# Mutating a helical minibinder against ribosomal protein uL10

The starting design was a 68-residue minibinder whose three helices lay against a leucine-rich helical stretch of its target, large ribosomal subunit protein uL10 from Calditrichota.

Target: MPTQKKIELVNEFAERFKSSKSIFLADFSGINVDKTTVLRRSFREANVHYCVVKNTLAKRSLDEAGIEGLNGMLKGMTAFAFSDEDAVAPIKVIKAFNRQQGKNDKVVVVKGCLFEGRVFDAEKADALSELPSREQLLAQLLGLLNAPMTNLVNVFAATGRKLVGTLESLKSQKSQ

Starting binder: SKRRKKFKKKLEKKFKKFLKKFKLVGFSKKELKAVDKIGEAMIDAALADEDFEFADILAEALDEANNQ

Predicted complex (target, then binder):
Amino acid sequence: MPTQKKIELVNEFAERFKSSKSIFLADFSGINVDKTTVLRRSFREANVHYCVVKNTLAKRSLDEAGIEGLNGMLKGMTAFAFSDEDAVAPIKVIKAFNRQQGKNDKVVVVKGCLFEGRVFDAEKADALSELPSREQLLAQLLGLLNAPMTNLVNVFAATGRKLVGTLESLKSQKSQ
Amino acid sequence: SKRRKKFKKKLEKKFKKFLKKFKLVGFSKKELKAVDKIGEAMIDAALADEDFEFADILAEALDEANNQ
Repeated sequence: MPTQKKIELVNEFAERFKSSKSIFLADFSGINVDKTTVLRRSFREANVHYCVVKNTLAKRSLDEAGIEGLNGMLKGMTAFAFSDEDAVAPIKVIKAFNRQQGKNDKVVVVKGCLFEGRVFDAEKADALSELPSREQLLAQLLGLLNAPMTNLVNVFAATGRKLVGTLESLKSQKSQ
Repeated sequence: SKRRKKFKKKLEKKFKKFLKKFKLVGFSKKELKAVDKIGEAMIDAALADEDFEFADILAEALDEANNQ
């Protein structure tokens, strides 16, 4: 019978699994304490919650959250990186950290992810680092609209007006 | 004209590739529909002139957004 404390932890992580925009599973074995401290700071600066979860607890929490497809990745030491705001932030932090490592240094190995409700294997999860963030995508769209094409400025319909307002609000919020 | 139709198809293909990134990142169905309508308007405006200069500019901008 699981203890009451374990039941509470399962429920807590299940809530986090359900509410996050992205969850990345990583193996960080062999990375020394100094480098782990740098990595944790980088995650904190990107508003990414990073923690190590026992595989049995993670499995129960994923089952409680109704998330399928990640259990096979729960082998060995598994760390979780959760992001509620920028879905690509965890993988971009991991990739930036790995680029700073020397040729003989251990790197963080991405095992897979849950990204906006979809499960990706290790290879596809790694490729998500090349995706722009929501804000960057909106900025790219705004860039297209701001090109010197006078006809585009005049074609904003009511539906387009709502989206443009959303883009401007997101952009203003980020630049604070 | 046939040239305009070919160019429009080319731009639509490039914009649909760009739109897929919005879907992957988690934009809602309403947001995706609005972005799609903006794309249609951009393409139609870029094709308003028969010289297709703006269409070329938009195609290059879409290529950059998609690949870099």

The binder's first helix set Phe18, Phe22 and Val25 along the target from Arg134 to Leu144. From the second, Val35, Ile38 and Met42 covered target Leu141, Leu144 and Leu145, while Glu31 formed a salt bridge with target Arg134. The third helix rested Leu62 on target Leu144. All structures and effects here came from comparing computed predictions, not from measurements.

## Trial 1: Ala34Glu/Ala65Asp

Ala34, in the binder's second helix, had no stable partner, and Ala65, in the third, grazed target Gln140. The pair was predicted to strengthen binding and became the baseline. Asp65 settled against Gln140, while Glu34 just reached target Thr159, Gly160 and Leu163. Longer polar side chains probably suited these edges of the hydrophobic patch.

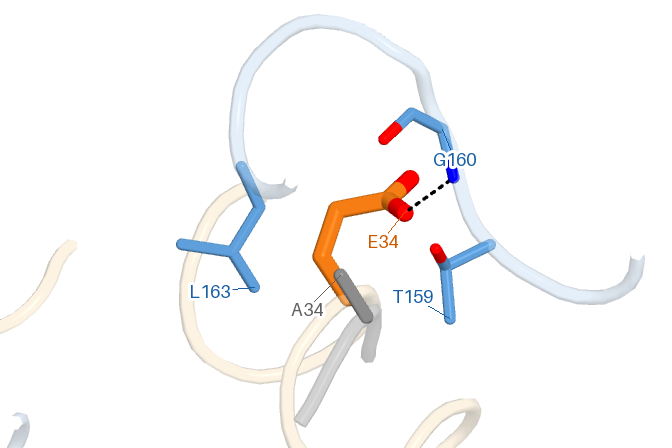
Ala34Glu, with the old side chain gray, the new one orange, and target Thr159, Gly160 and Leu163 blue. Only one of the repeated predictions is pictured each time, with dashes for its possible hydrogen bonds; the text counts only contacts that most of the models share.

## Trial 2: Val25Ala/Ile38Leu

Val25 lay against target Arg134 and Leu137, and Ile38 against target Leu141, Leu145 and Leu163. Predicted binding weakened, so the baseline stood. The variant had no reliable placement; trimming one packed side chain and rebranching another may have spoiled a close fit.

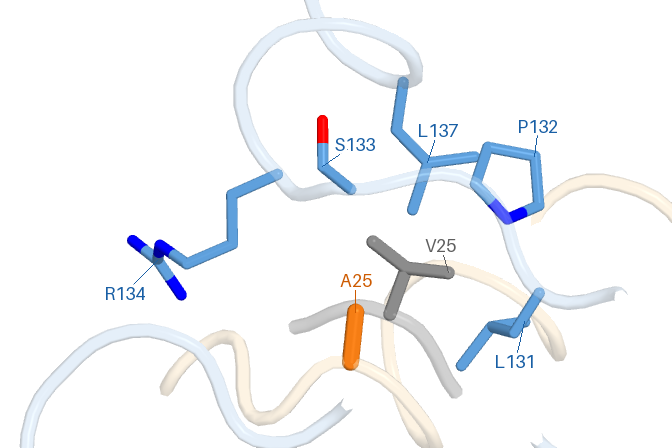
Val25Ala beside target Arg134 and Leu137.

## Trial 3: Lys21Leu/Leu24Arg/Ala41Ile

In the binder's first helix, Lys21 touched target Leu131 and Leu137, and Leu24 shared Leu131. Ala41, in the second, brushed target Val155 and Ala158. These mutations were predicted to weaken binding greatly and were dropped. With no dependable pose, the contacts could not say which was responsible.

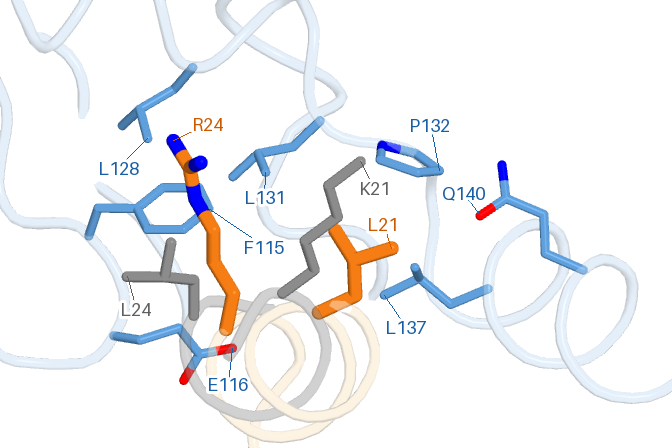
Leu24Arg and Lys21Leu, overlaid on the earlier pose, near target Glu116, Leu131 and Leu137.

## Trial 4: Arg4Lys/Leu24Arg/Ala41Ile

Arg4 made no lasting contact, Leu24 leaned on target Leu131, and Ala41 skimmed target Val155 and Ala158. Modelled binding was far weaker, and the baseline held. The pose was again uncertain. Suspicion fell on the two mutations shared with the previous trial, though they remained unseparated.

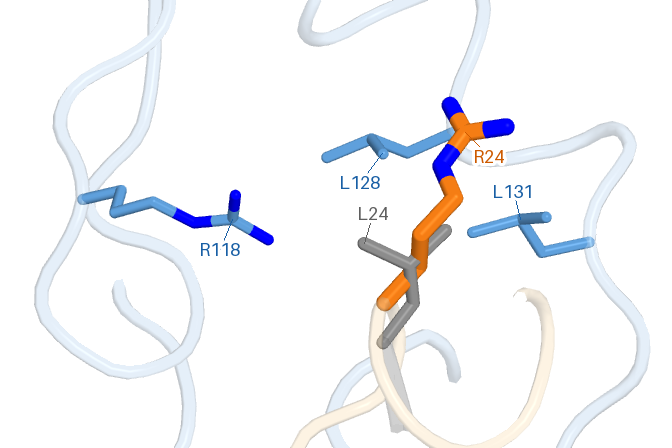
Leu24Arg near target Arg118, Leu128 and Leu131.

## Trial 5: Lys2Asp/Leu24Arg/Phe54Asn

Lys2 had no regular partner, Leu24 met target Leu131, and Phe54, in the third helix, covered target Met149. This combination was predicted to strengthen binding and was carried forward.

Arg24 kept the Leu131 contact and added a salt bridge to target Glu116, while Asn54 only grazed Met149. Arginine plausibly suited the site because its aliphatic stem can lie on a leucine while its charged tip reaches a carboxylate. That made Ala41Ile the likelier culprit in the preceding two trials.

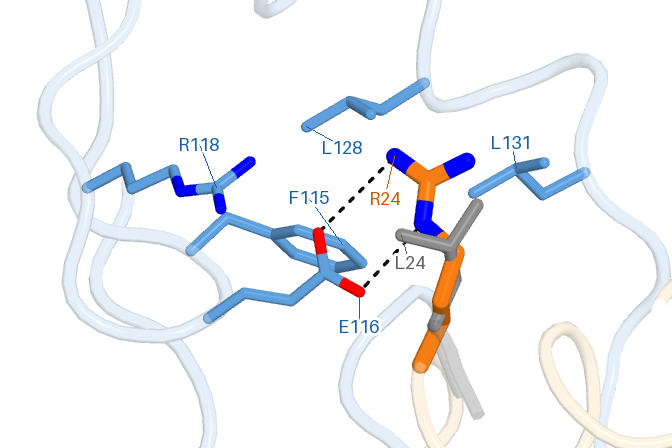
Leu24Arg with target Phe115, Glu116 and Leu131.

## Trial 6: Ala41Ile/Asp51Asn/Glu60Asp

Ala41 lightly touched target Val155 and Thr159; neither Asp51, in a loop, nor Glu60, in the third helix, engaged the target. The prediction was for weaker binding, and the set was discarded. Ile41 reached target Leu163, and binder Asn54 gained a hydrogen bond to the backbone of target Thr150. These gains did not explain the loss, but every variant carrying Ile41 had fared poorly, suggesting that bulk was unwelcome there.

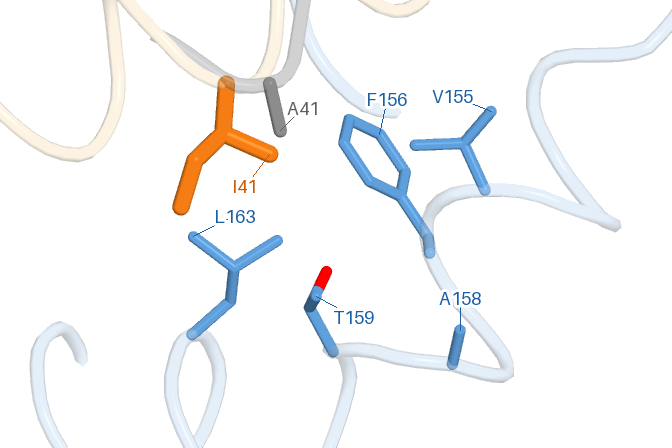
Ala41Ile among target Val155, Thr159 and Leu163.

## Trial 7: Arg4Lys/Lys21Leu/Ala61Arg

Arg4 still lacked a partner, binder Lys21 lay on target Leu137, and Ala61, in the third helix, just reached target Leu144. Binding was predicted to strengthen greatly, and all three mutations joined the baseline.

Leu21 retained the Leu137 contact, and Arg61 lay across Leu144 while hydrogen-bonding to the backbone of target Gly143. Binder Ile38 also picked up target Val155 and Thr159. A better hydrophobic match at 21, the new anchor at 61, or both could account for the gain.

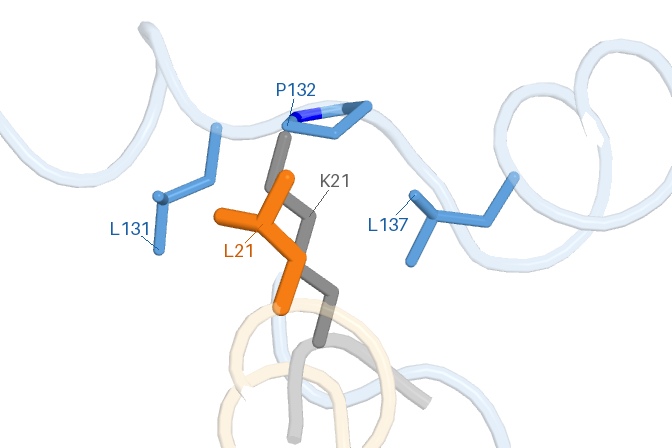
Lys21Leu beside target Leu131, Pro132 and Leu137.

## Trial 8: Arg24Asn/Ala46Arg

Arg24 held target Glu116 and Leu131, while Ala46, in the second helix, brushed target Met149. Predicted binding fell sharply, and neither mutation was kept. No trustworthy pose emerged. Short, neutral asparagine could not preserve the salt bridge, and arginine at 46 may also have crowded the interface.

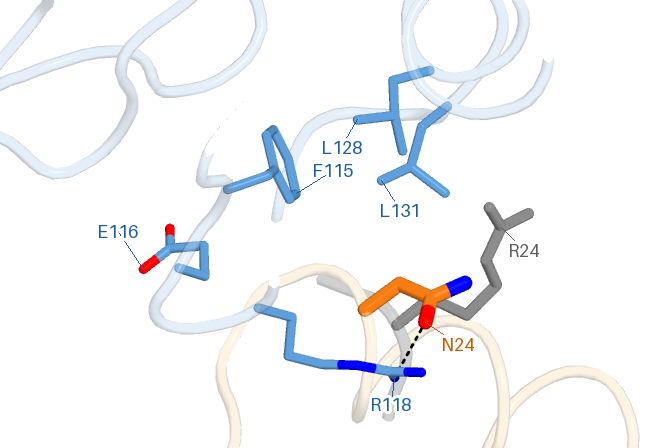
Arg24Asn near target Glu116 and Leu131.

## Trial 9: Leu21Lys/Asn54Pro/Glu64Ile

Leu21 contacted target Leu137, Asn54 now rested on target Met149, and Glu64 had no stable contact. The trio was predicted to weaken binding substantially and was set aside.

Binder Lys21 touched target Pro132 and Leu137, but Pro54 left Met149. Although Leu58 gained target Leu144, Arg24 lost its salt bridge, and Val25 lost both its packing against target Arg134 and a backbone hydrogen bond to target Ala87. The restored charge may have shifted the first helix, and proline, lacking an amide hydrogen, may have disturbed the third.

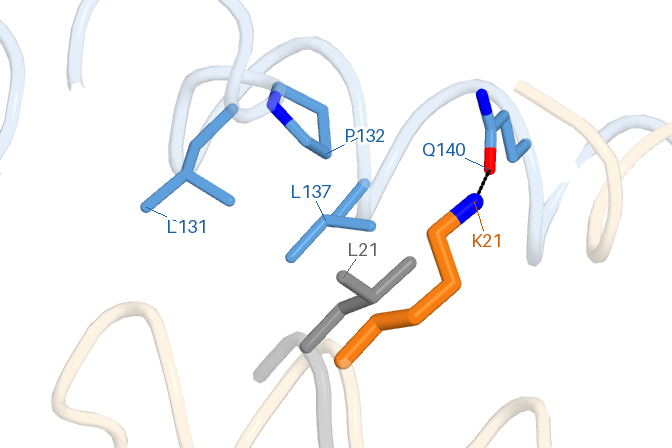
Leu21Lys with target Pro132 and Leu137.

## Trial 10: Phe15Arg/Asp65Asn

Phe15, in the first helix, made slight contact with target Leu141, and Asp65 sat against target Gln140. Much weaker binding was predicted, leaving the baseline unchanged. The binder could not be placed reliably. A charge near the hydrophobic core was a plausible cause, though losing the carboxylate at 65 could also have mattered.

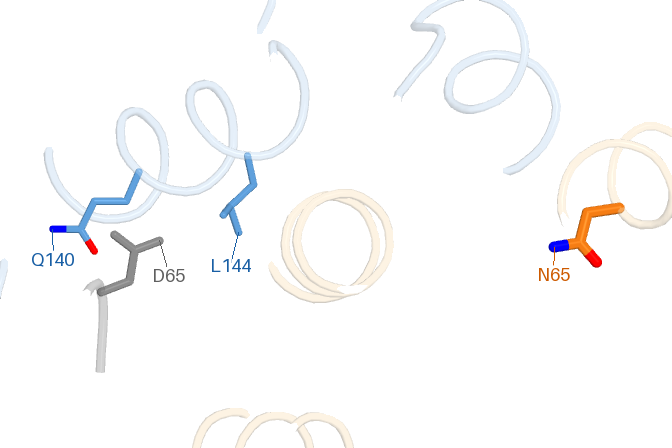
Asp65Asn, overlaid on the earlier pose, beside target Gln140 and Leu144.

## Trial 11: Phe15Met/Glu31Asp/Ile38Val

Phe15 grazed target Leu141, Glu31 paired with target Arg134, and Ile38 spanned target Leu141, Leu145, Val155 and Thr159. Together the mutations greatly weakened computed binding and were dropped. The pose was unresolved. Each kept its broad chemical character but shrank, so lost reach and volume may have added up.

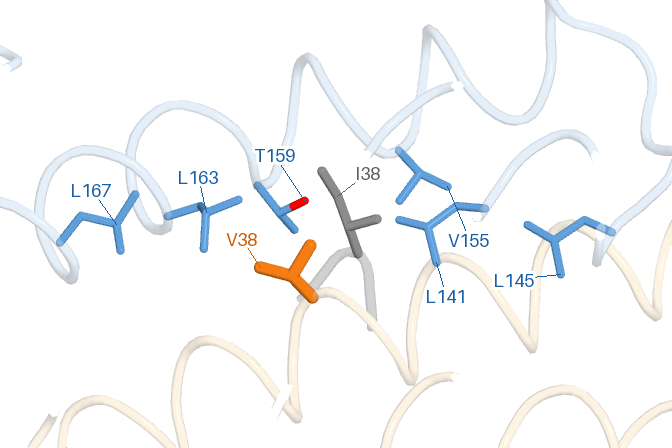
Ile38Val among target Leu141, Leu145, Val155 and Thr159.

## Trial 12: Val25Tyr/Phe27Tyr/Ile38Val

Val25 touched target Arg134 and Leu137 and shared a backbone hydrogen bond with target Ala87. Phe27, in the following loop, met target Arg134 and Leu138, while Ile38 bridged target Leu141, Leu145, Val155 and Thr159. The variant was predicted to bind far more weakly and was not retained.

Tyr25 spread over target Phe115, Glu116 and Ser133 and hydrogen-bonded to the backbone of target Pro132 and Arg134; Tyr27 also bonded to Arg134. However, Val38 kept only Thr159, Arg24 lost Glu116, and binder Gly26 lost its hydrogen bond to target Lys21. The new contacts apparently could not repay those lost.

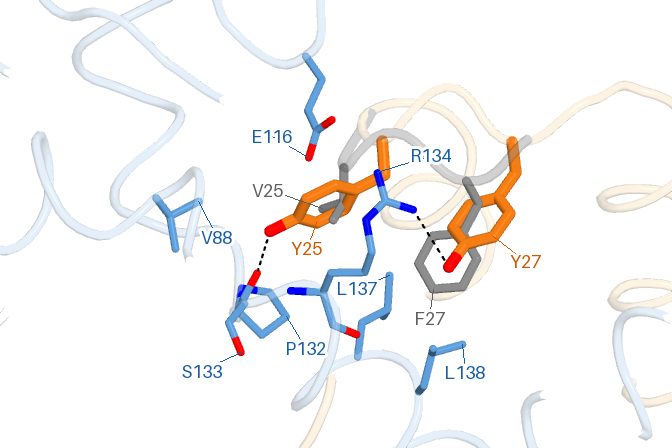
Val25Tyr and Phe27Tyr near target Glu116, Pro132, Arg134 and Leu138.

## Trial 13: Phe15Trp/Leu21Lys/Arg24Leu

Phe15 skimmed target Leu141, Leu21 lay on target Leu137, and Arg24 engaged target Glu116 and Leu131. A large loss of predicted binding left the baseline in place.

Trp15 pressed against Leu141 and binder Lys21 kept Leu137, but Leu24 made only glancing contacts, without a salt bridge. Val35 also left target Leu141, and Ile38 traded target Val155 for Leu163. Undoing the earlier mutations at 21 and 24 probably hurt, though tryptophan's bulk may have contributed.

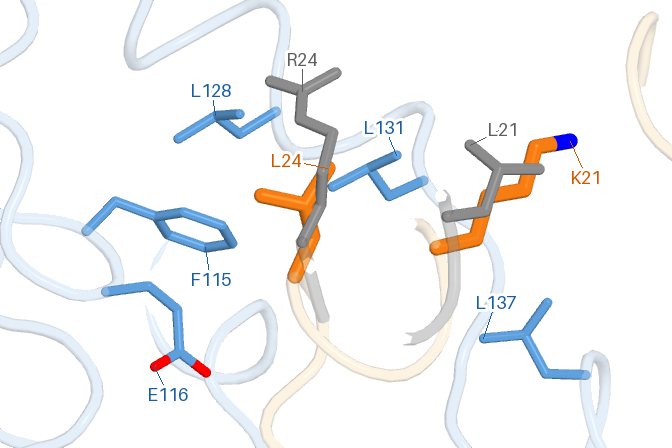
Arg24Leu and Leu21Lys with target Glu116, Leu131 and Leu137.

## Trial 14: Phe18His/Glu34Thr

Phe18 covered target Gln140, Leu141 and Leu144. Glu34 by now lay against target Gly160 and Leu163, hydrogen-bonded to the glycine's backbone. The pair was predicted to weaken binding severely and was discarded. No convincing pose remained. Histidine was probably too polar for the leucines, or threonine too short to reach that backbone.

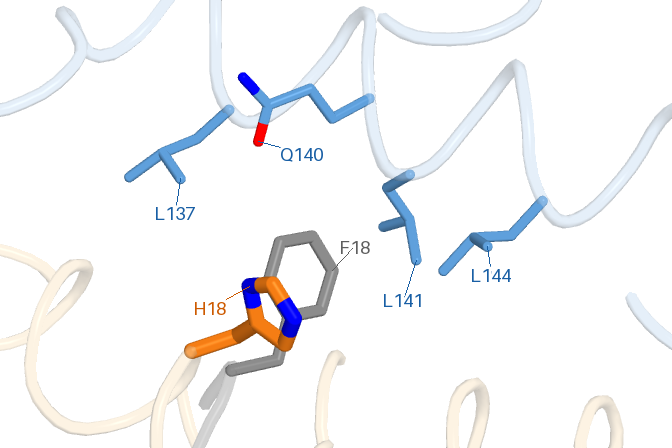
Phe18His, overlaid on the earlier pose, against target Gln140, Leu141 and Leu144.

## Trial 15: Phe22Val/Val35Ile/Met42Leu

All three sat on target leucines: Phe22 on Leu137 and Leu141, Val35 on Leu141 and Leu163, and Met42 on Leu144 and Leu145. Modelled binding dropped steeply, so the baseline stayed. The placement was uncertain, but since every replacement was hydrophobic, side-chain shape seemed to matter here too.

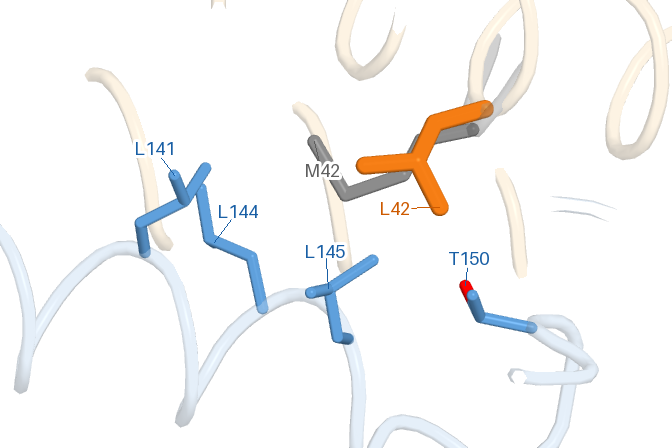
Met42Leu, overlaid on the earlier pose, near target Leu144 and Leu145.

## Trial 16: Glu31Leu/Ala46Leu

Glu31 formed the salt bridge to target Arg134, and Ala46 lightly met target Met149. The two leucines were predicted to weaken binding greatly and were not kept. Leu31 found no stable partner, and Leu46 still only brushed Met149. Ile38 lost target Val155 and Thr159, and Arg61 its bond to target Gly143. Removing the charge pair may have let the binder slip.

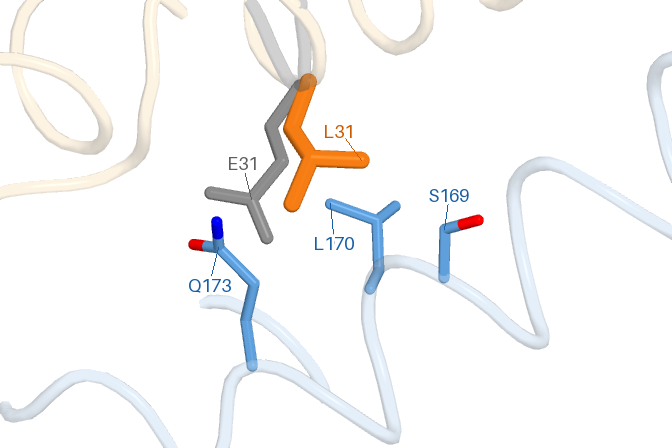
Glu31Leu, with the old binder overlaid on the new pose, near target Ser169, Leu170 and Gln173.

## Trial 17: Val35Gly/Ala45Phe/Leu62Arg

Val35 nestled against target Leu141 and Leu163, while Ala45 and Leu62 grazed target Met149 and Leu144, respectively. Predicted binding was far weaker, and the variant was dropped. It had no well-defined pose. Glycine may have loosened the second helix, phenylalanine may have lacked room, and arginine would have brought charge into hydrophobic surroundings.

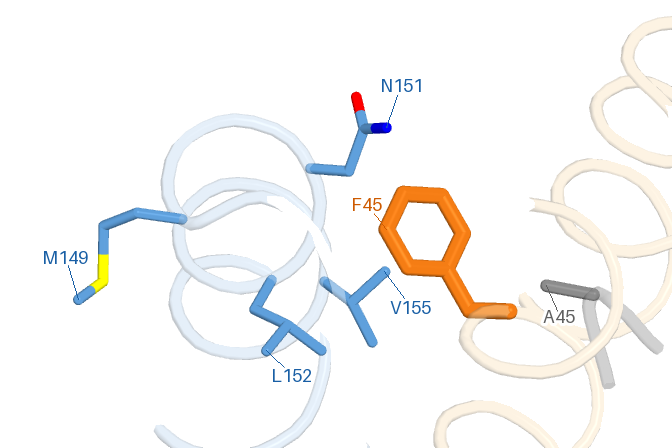
Ala45Phe beside target Met149, Leu152 and Val155.

## The resulting design and what the target wants

The best design came from trial 7 and was predicted to bind far more strongly than the start. It carried Lys2Asp/Arg4Lys/Lys21Leu/Leu24Arg/Ala34Glu/Phe54Asn/Ala61Arg/Ala65Asp.

Final binder: SDRKKKFKKKLEKKFKKFLKLFKRVGFSKKELKEVDKIGEAMIDAALADEDFENADILAERLDEDNNQ

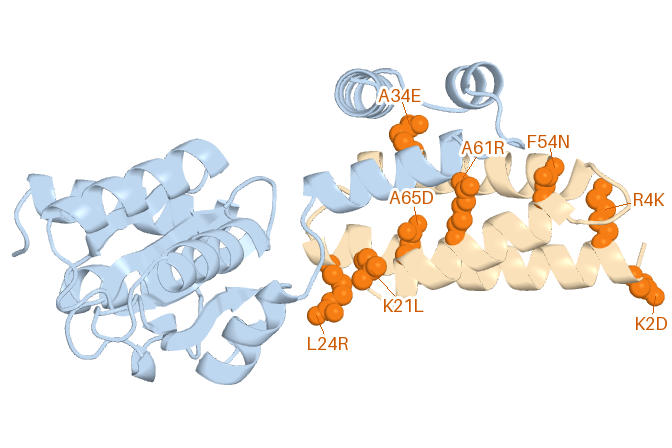
The final complex, with the target pale blue, the binder pale orange, and side chains that differ from the start as orange spheres.

The predictions favored a closely fitted hydrophobic face over target Leu137, Leu138, Leu141, Leu144 and Leu145. The binder supplied it with phenylalanines at 18, 22 and 27, along with Leu21, Val25, Val35, Ile38 and Met42.

Around that face, they favored polar side chains long enough to reach specific target partners: Arg24 to Glu116, Glu31 to Arg134, Glu34 to the Gly160 backbone, Arg61 to the Gly143 backbone, and Asp65 to Gln140. Because mutations always came in groups, these individual preferences remained inferences.

On the same evidence, the changes to avoid were shrinking or reshaping the hydrophobic face, putting polarity into it, breaking either salt bridge, enlarging the binder's alanines at 41, 45 and 46, and placing proline or glycine in its helices.